The binder covers a broad, mostly helical surface of High mobility group protein B1, where aromatic and aliphatic side chains lie among lysines and arginines.

Target: MGKGDRKKPRGKMSSYAFFVQTCREEHKKRHPDASVNFSEFSKKCSERWKTMSAKEKGKFEDMAKADKARYEREMKTYIPPKGETKKKFKDPNAPKRPPSAFFLFCSEYRPKIKGEHPGLSIGDVAKKLGEMWNNTAADDKQPYERKAAKLKGKYEKDTAAYRL

Starting minibinder, 79 residues: SEEYIEKLAKEFAEDVKDEYEDFLDFLEENGIEDLDPEMFQEMMIIFFMKNGMEDKAIIVAEHFPNPENFKRLIKLLEQ

In silico complex, binder last:
Amino acid sequence: MGKGDRKKPRGKMSSYAFFVQTCREEHKKRHPDASVNFSEFSKKCSERWKTMSAKEKGKFEDMAKADKARYEREMKTYIPPKGETKKKFKDPNAPKRPPSAFFLFCSEYRPKIKGEHPGLSIGDVAKKLGEMWNNTAADDKQPYERKAAKLKGKYEKDTAAYRL
Amino acid sequence: SEEYIEKLAKEFAEDVKDEYEDFLDFLEENGIEDLDPEMFQEMMIIFFMKNGMEDKAIIVAEHFPNPENFKRLIKLLEQ
């Protein structure tokens, strides 16, 4: 569930992204309850894209051009929140934001997944981490939620002190 | 080829440069720092998935599977 109350325009889509979206929508119609296998799906998309004629690709290029125009129009009226800057140059003395429950989970399980399934691609590892978290029962999420809440409390105290 | 990867990286970087800033906010909000390149890429894929941008997640995952190619994308996003 996204945060639509910011009124930030939807991001641009390239011609290939529109093509991938179309392929994904077609796949969901055929297999509405199946999760996508990223490696197999992406390979099919890539192979189709490579064999498509310039005319067929042109349709998606036209979509991308129109979407770029849409995005540029919407961005002209969008007012970003104050302080929109790249975060990589932040004050090294500022308190560091604490890890979320999800990230604590990922940090624990990522090496286990890679050890148990050493052949998984980067995309498949990412997908498996997200799926495992979504499928974890609320009681089993509680240790991560409690640890995240404790770290967040410390962060809030450190931030209040830093701002003084 | 190097030329193909550079073209792909430039096109995709332009497509997602504003979402990349949202991704950096996601990292900060989740306390995600000091990641190696593979984990950074995994978090970016997860970010796109969580935000309903599955098409972009697939592109990052499958067209930049090599860490050096992914670094090229990130370099473009950060210039």
């Amino acid at each position: 569930m996204g945060k639509g109350d910011r009124k930030k325009p939807r991001g641009k889509m390239s011609s290939y992204a529109f093509f991938v979206q179309t392929c994904r929508e077609e796949h969901k119609k055929r297999h509405p309850d199946a999760s996508v296998n990223f490696s197999e799906f992406s390979k099919k998309c890539s192979e189709r894209w490579k064999t498509m004629s310039a005319k067929e690709k042109g349709k998606f290029e036209d979509m991308a051009k129109a979407d770029k125009a849409r995005y540029e129009r919407e961005m002209k009226t969008y007012i970003p929140p104050k302080g929109e800057t790249k975060k990589k140059f932040k004050d090294p003395n500022a308190p560091k934001r604490p890890p979320s429950a999800f990230f604590l989970f990922c940090s624990e399980y990522r090496p286990k997944i890679k050890g148990e399934h050493p052949g998984l691609s980067i995309g498949d590892v990412a997908k498996k981490l997200g799926e495992m978290w979504n499928n974890t029962a609320a009681d089993d999420k509680q240790p991560y939620e409690r640890k995240a809440a404790k770290l967040k409390g410390k962060y809030e105290k450190d931030t209040a002190a830093y701002r003084l | 080829s190097e030329e193909y990867i550079e073209k792909l990286a430039k096109e995709f970087a332009e497509d997602v440069k504003d979402e990349y800033e949202d991704f950096l906010d996601f990292l900060e909000e989740n306390g995600i720092e000091d990641l190696d390149p593979e984990m950074f890429q995994e978090m970016m894929i997860i970010f796109f998935m969580k935000n309903g941008m599955e098409d972009k997640a697939i592109i990052v995952a499958e067209h930049f599977p090599n860490p050096e190619n992914f670094k090229r994308l990130i370099k473009l996003l950060e210039q």

Every structure and every effect on binding described here is predicted by computation, not measured. Target residues appear as a letter and number, such as Y16, and binder residues by position. Each round makes its swaps in the reference, the best design so far.

What does Y to F at position 4 do? The model cannot place the starting design with confidence, so this helix 1 tyrosine has no reliable contacts. With the swap, the design is more likely to bind, by the model, and becomes the reference. The phenylalanine rests against Y16, where a ring without a hydroxyl may be easier to bury.

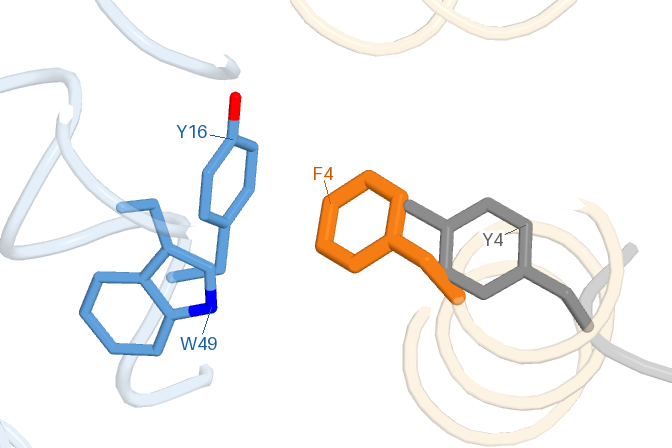
Y to F at position 4 beside target Y16 and W49, with the old side chain gray, the new one orange and target residues blue. These views use one predicted model apiece and draw its polar contacts as dashes; the text counts only contacts that most of the models share.

What about E to D at position 33, E to Q at 38 and I to K at 59? Loop position 33 grazes K96 and F103, position 38 forms salt bridges with R110 and K114, and position 59 lies against Y16 and A17. Predicted binding becomes far less likely, and no reliable placement remains. Lost charge pairing or a lysine in a greasy site could be responsible.

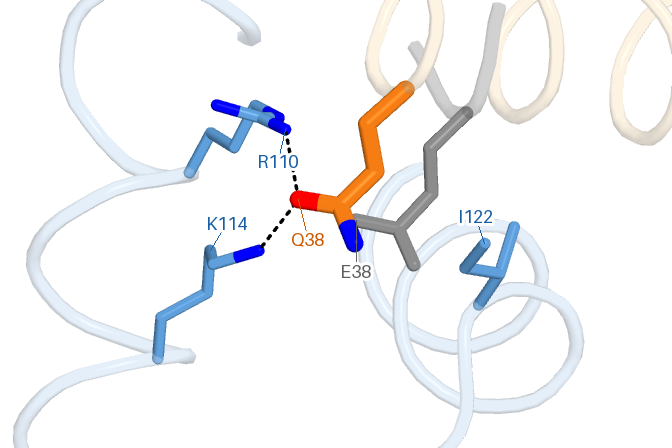
E to Q at position 38, near target R110, K114 and I122.

How do D to N at position 15 and M to W at 39 fare? The aspartate touches K12 and S14, hydrogen bonding to their backbones, while the helix 2 methionine meets F103 and R110. The model finds the pair more likely to bind, and both are kept. The asparagine retains only packing with K12, but the tryptophan adds C106 and L129. Its broad ring may fill that patch better, though neither swap is tested alone.

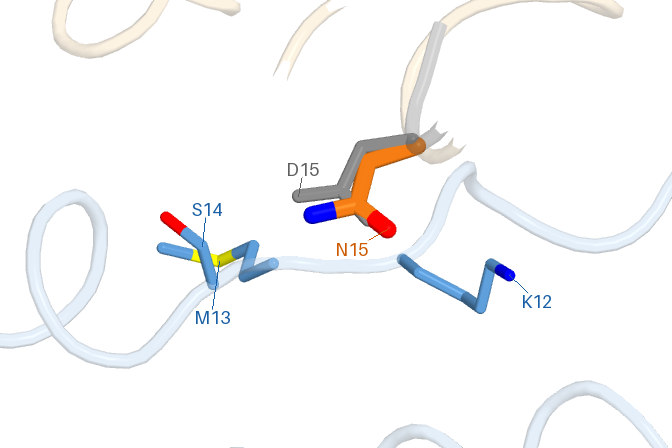
D to N at position 15, near target K12, M13 and S14.

What follows from I to M at position 32 and D to A at 55? The loop isoleucine contacts F103, and the helix 3 aspartate only brushes M13, A17 and V20. This design is far more likely to bind, by the model, and takes over as the reference. Methionine reaches both F102 and F103, and alanine settles against V20 and Q21. A flexible chain among the rings and one less charge on a nonpolar patch may both help.

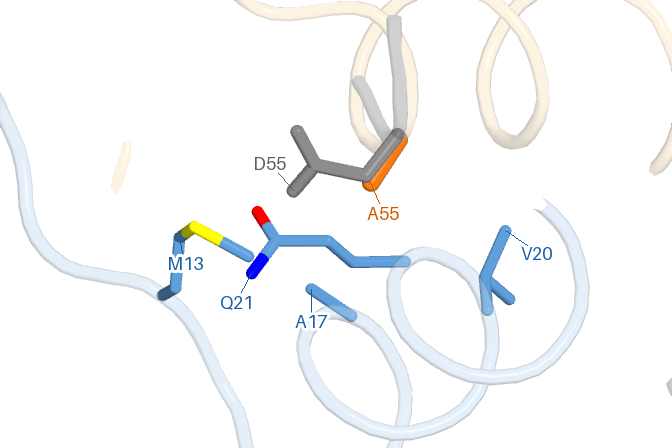
D to A at position 55, near target M13, A17, V20 and Q21.

And Q to I at position 41 with K to H at 56? The glutamine leans on I122, and the lysine hydrogen bonds to the backbone of G11 and K12. Binding is less likely in the model, so the reference stands. Isoleucine still meets I122, whereas histidine trades the hydrogen bonds for contact with M13, perhaps lacking lysine's reach.

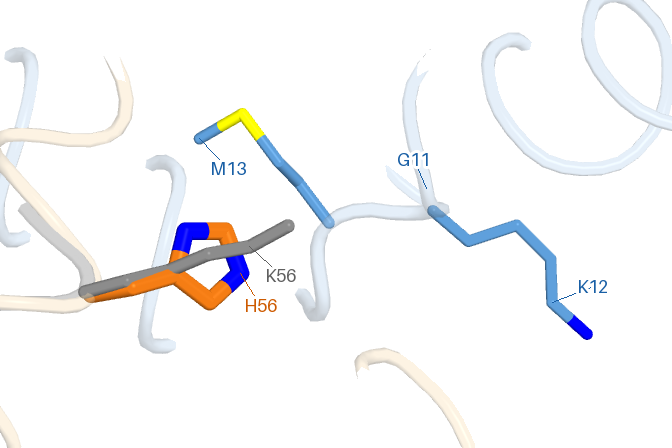
K to H at position 56, near target G11, K12 and M13.

What happens in helix 3 with I to S at position 58 and E to K at 62? The isoleucine nestles among V20, F38 and F41, and the glutamate lies along F38, S39 and S42. Together the swaps leave the design far less likely to bind, by the model. Serine hardly reaches the hydrophobic cluster, and lysine sits beside S42 and the like-charged K43. Either could hurt, and position 4 also loses its aromatic partners.

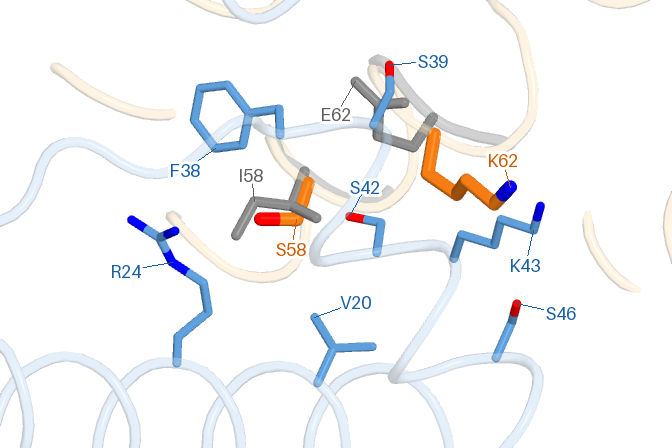
I to S at position 58 and E to K at 62, with target V20, F38, S42 and K43 among the residues drawn.

What comes of N to S at position 30 and N to Q at 51? Position 30 holds S100 through packing and hydrogen bonds, and position 51 makes a backbone hydrogen bond with R10. The modelled chance of binding falls. Serine keeps only the backbone-to-backbone bond, and glutamine scarcely meets R10, suggesting that asparagine's length suits one or both sites.

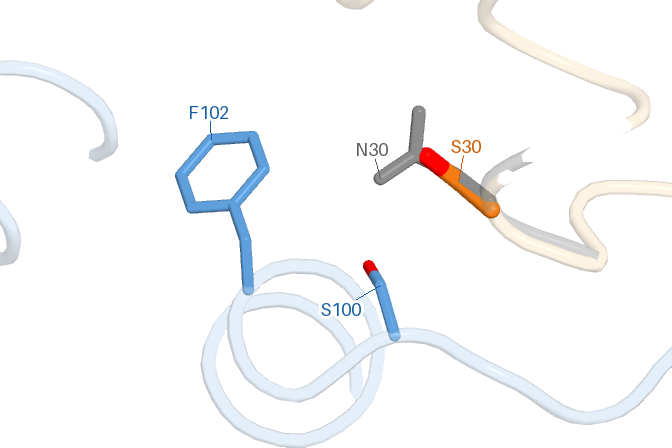
N to S at position 30, near target S100 and F102.

How does E to P at position 38 do alone? This helix 2 glutamate pairs with R110 and K114 and touches I122. The variant is less likely to bind, by the model. Proline makes neither salt bridge and only skims R110 and I122. The missing charge is a plausible cause, consistent with the earlier glutamine variant, though proline may also strain the helix.

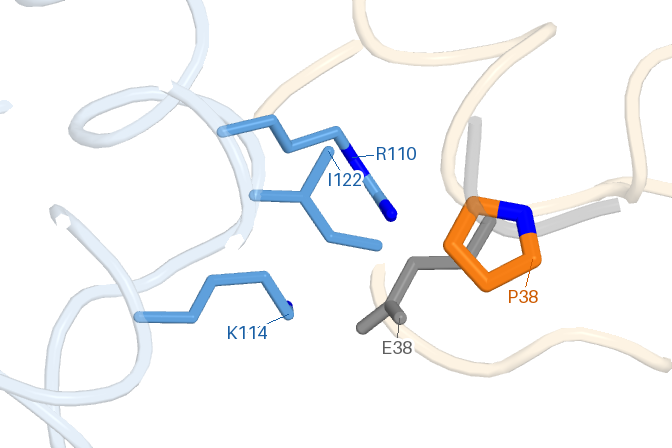
E to P at position 38, near target R110, K114 and I122.

What of F to I at position 4, A to Y at 55 and K to Y at 56? The phenylalanine now contacts Y16 and W49, the alanine V20 and Q21, and the lysine the backbone of G11 and K12. The model rates binding far less likely. Isoleucine finds no lasting partner, and both tyrosines lie against M13, with position 56 still bonded to K12. Losing the ring at 4 or crowding the alanine's site may explain it.

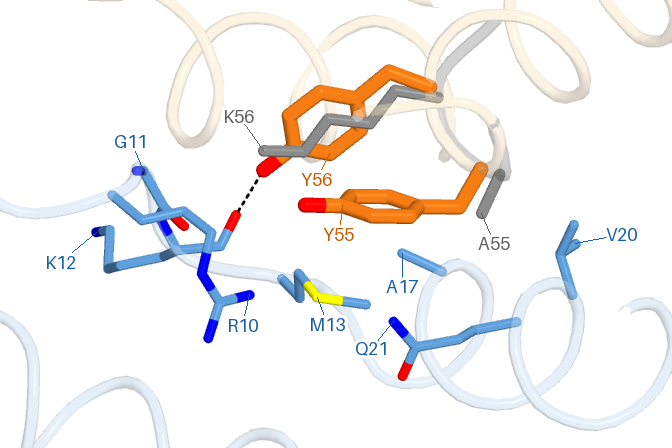
A to Y at position 55 and K to Y at 56, with target K12, M13, V20 and Q21 among the residues drawn.

Where do E to W at position 28 and I to F at 45 lead? The glutamate pairs with K88 and contacts R97, and the isoleucine fits against I122 and A126. The result is far less likely to bind, by the model, which can no longer settle on a placement. Either ring might be too bulky, and tryptophan also removes a charge partner for K88.

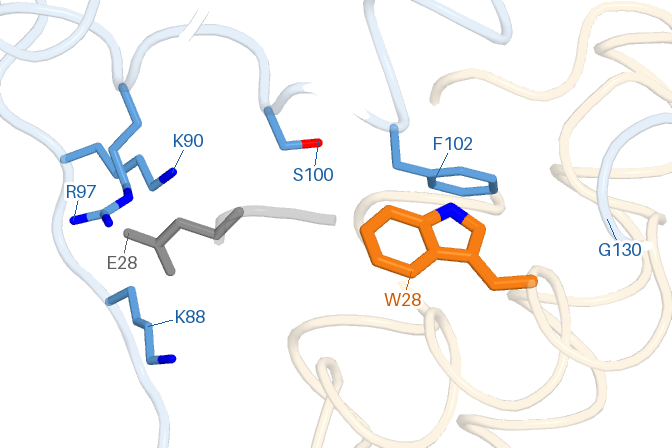
E to W at position 28, overlaid on the reference's pose, with target K88, K90 and R97 among the residues drawn.

What does I to M at position 59 do by itself? The helix 3 isoleucine sits against Y16 and A17. Predicted binding is far less likely after this one swap. Methionine keeps A17 but loses Y16, and position 33 loses a salt bridge with K90. Being hydrophobic seems insufficient here, and isoleucine's branched shape probably matters.

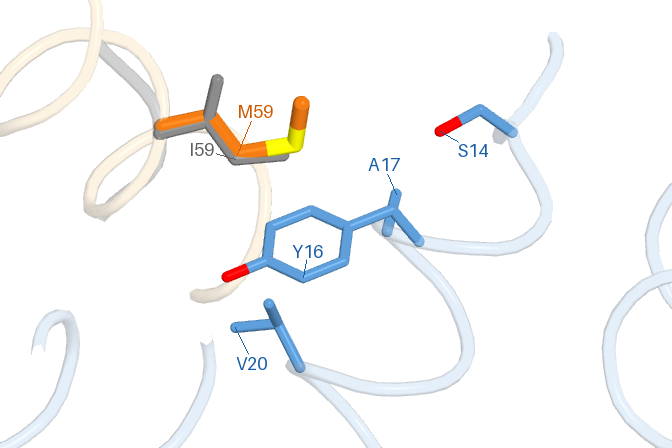
I to M at position 59, near target S14, Y16, A17 and V20.

And G to D at position 31? This loop glycine lightly touches R97, P98, P99 and F103. By the model, the design becomes far less likely to bind. Aspartate gains a salt bridge with K96, but position 30 loses its backbone bond to S100 and position 32 loses F102. The loop probably needs glycine's small size or backbone freedom to seat its neighbors.

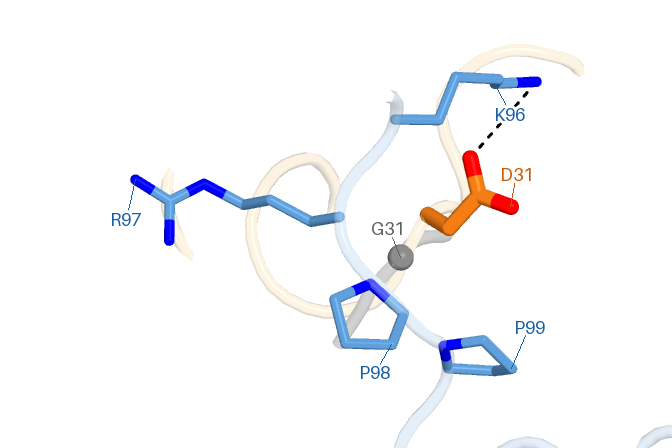
G to D at position 31, near target K96, R97, P98 and P99.

How about F to W at position 26, M to Q at 53 and P to S at 65? The old residues make only glancing contact, with F102, R10 and I122 respectively. The trio is more likely to bind, by the model, and forms the new reference. Tryptophan now presses on F102 and glutamine on R10, while serine stays marginal and position 51 loses its bond to R10. The closer packing may help, but the credit cannot be divided.

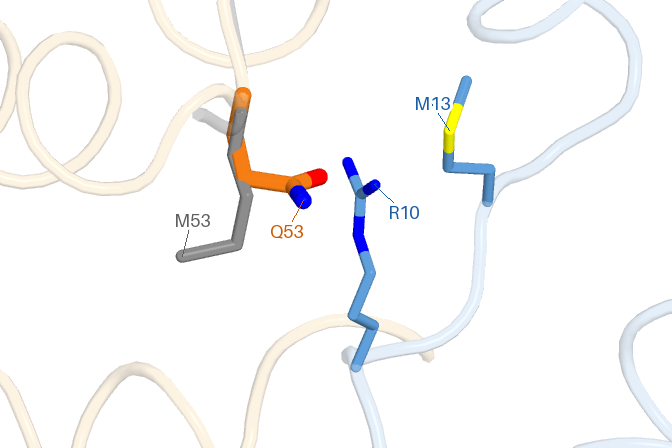
M to Q at position 53, near target R10 and M13.

What results from S to D at position 1, M to W at 43 and I to N at 45? The serine grazes K50, the methionine skims F102, C106 and L129, and the isoleucine rests on I122 and A126. Binding looks far less likely to the model, and the placement turns uncertain. Tryptophan may crowd the interface, or asparagine may be too polar for its site.

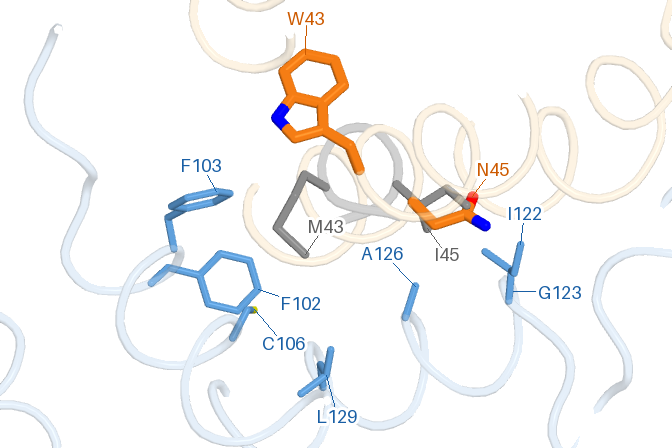
I to N at position 45 and M to W at 43, with target F102, C106, I122 and A126 among the residues drawn.

What do A to D at position 55 and I to N at 59 bring? The alanine contacts V20 and Q21, and the isoleucine Y16 and A17. This pair is far less likely to bind, by the model. Aspartate lies against A17 and V20, asparagine hardly reaches Y16, and position 54 loses its salt bridge with K28. Polar groups probably suit this nonpolar patch poorly.

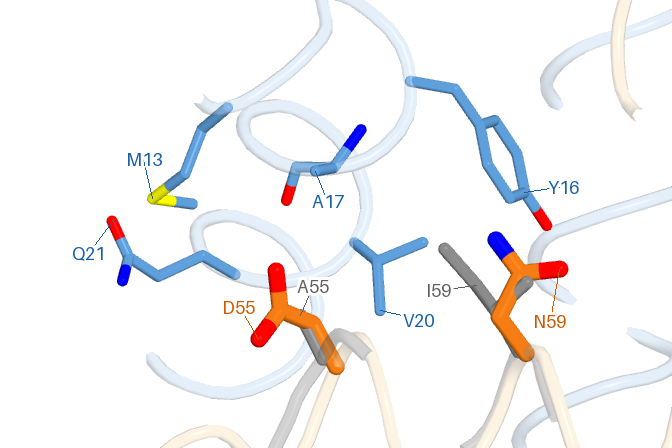
A to D at position 55 and I to N at 59, near target M13, Y16, A17, V20 and Q21.

What about N to L at position 30 with E to K at 42? The asparagine hydrogen bonds to S100, and the helix 2 glutamate pairs with R110 while touching V125 and A126. The model makes binding far less likely and finds no dependable arrangement. Leucine's side chain cannot hydrogen bond, and lysine could repel R110, so either may be the cause.

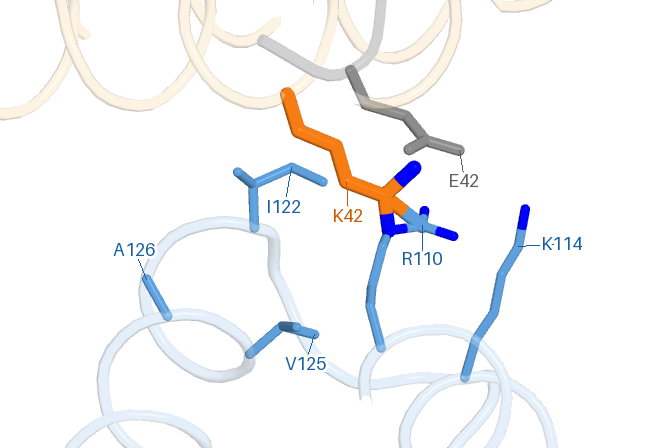
E to K at position 42, near target R110, K114, I122, V125 and A126.

The best design overall carries the swaps at positions 4, 15, 26, 32, 39, 53, 55 and 65. It has a confidently predicted interface and is far more likely to bind than the start, by the model.

Final design: SEEFIEKLAKEFAENVKDEYEDFLDWLEENGMEDLDPEWFQEMMIIFFMKNGQEAKAIIVAEHFSNPENFKRLIKLLEQ

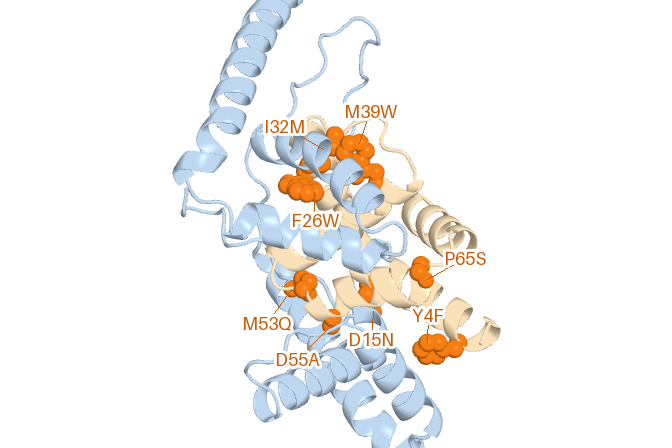
The final complex, with the target pale blue, the binder pale orange and side chains that differ from the start as orange spheres.

So what does this target want from a binder? The predictions favor covering two hydrophobic patches. Around Y16, V20 and F38, they favor phenylalanine at binder position 4, a small alanine at 55 and branched isoleucines at 58 and 59. Around F102, F103 and I122, they favor tryptophans at 26 and 39, methionine at 32 and isoleucine at 45. Glutamates at 38 and 42 complement R110 and K114, asparagine at 30 and lysine at 56 supply hydrogen bonds, and glycine suits the loop at 31.

The evidence is clearest at positions 4, 31, 38 and 59, where single swaps were tested. The predictions argue against polar groups on the hydrophobic patches, positive charges facing basic residues, extra bulk at 45 or 55, and a new salt bridge that costs neighboring contacts.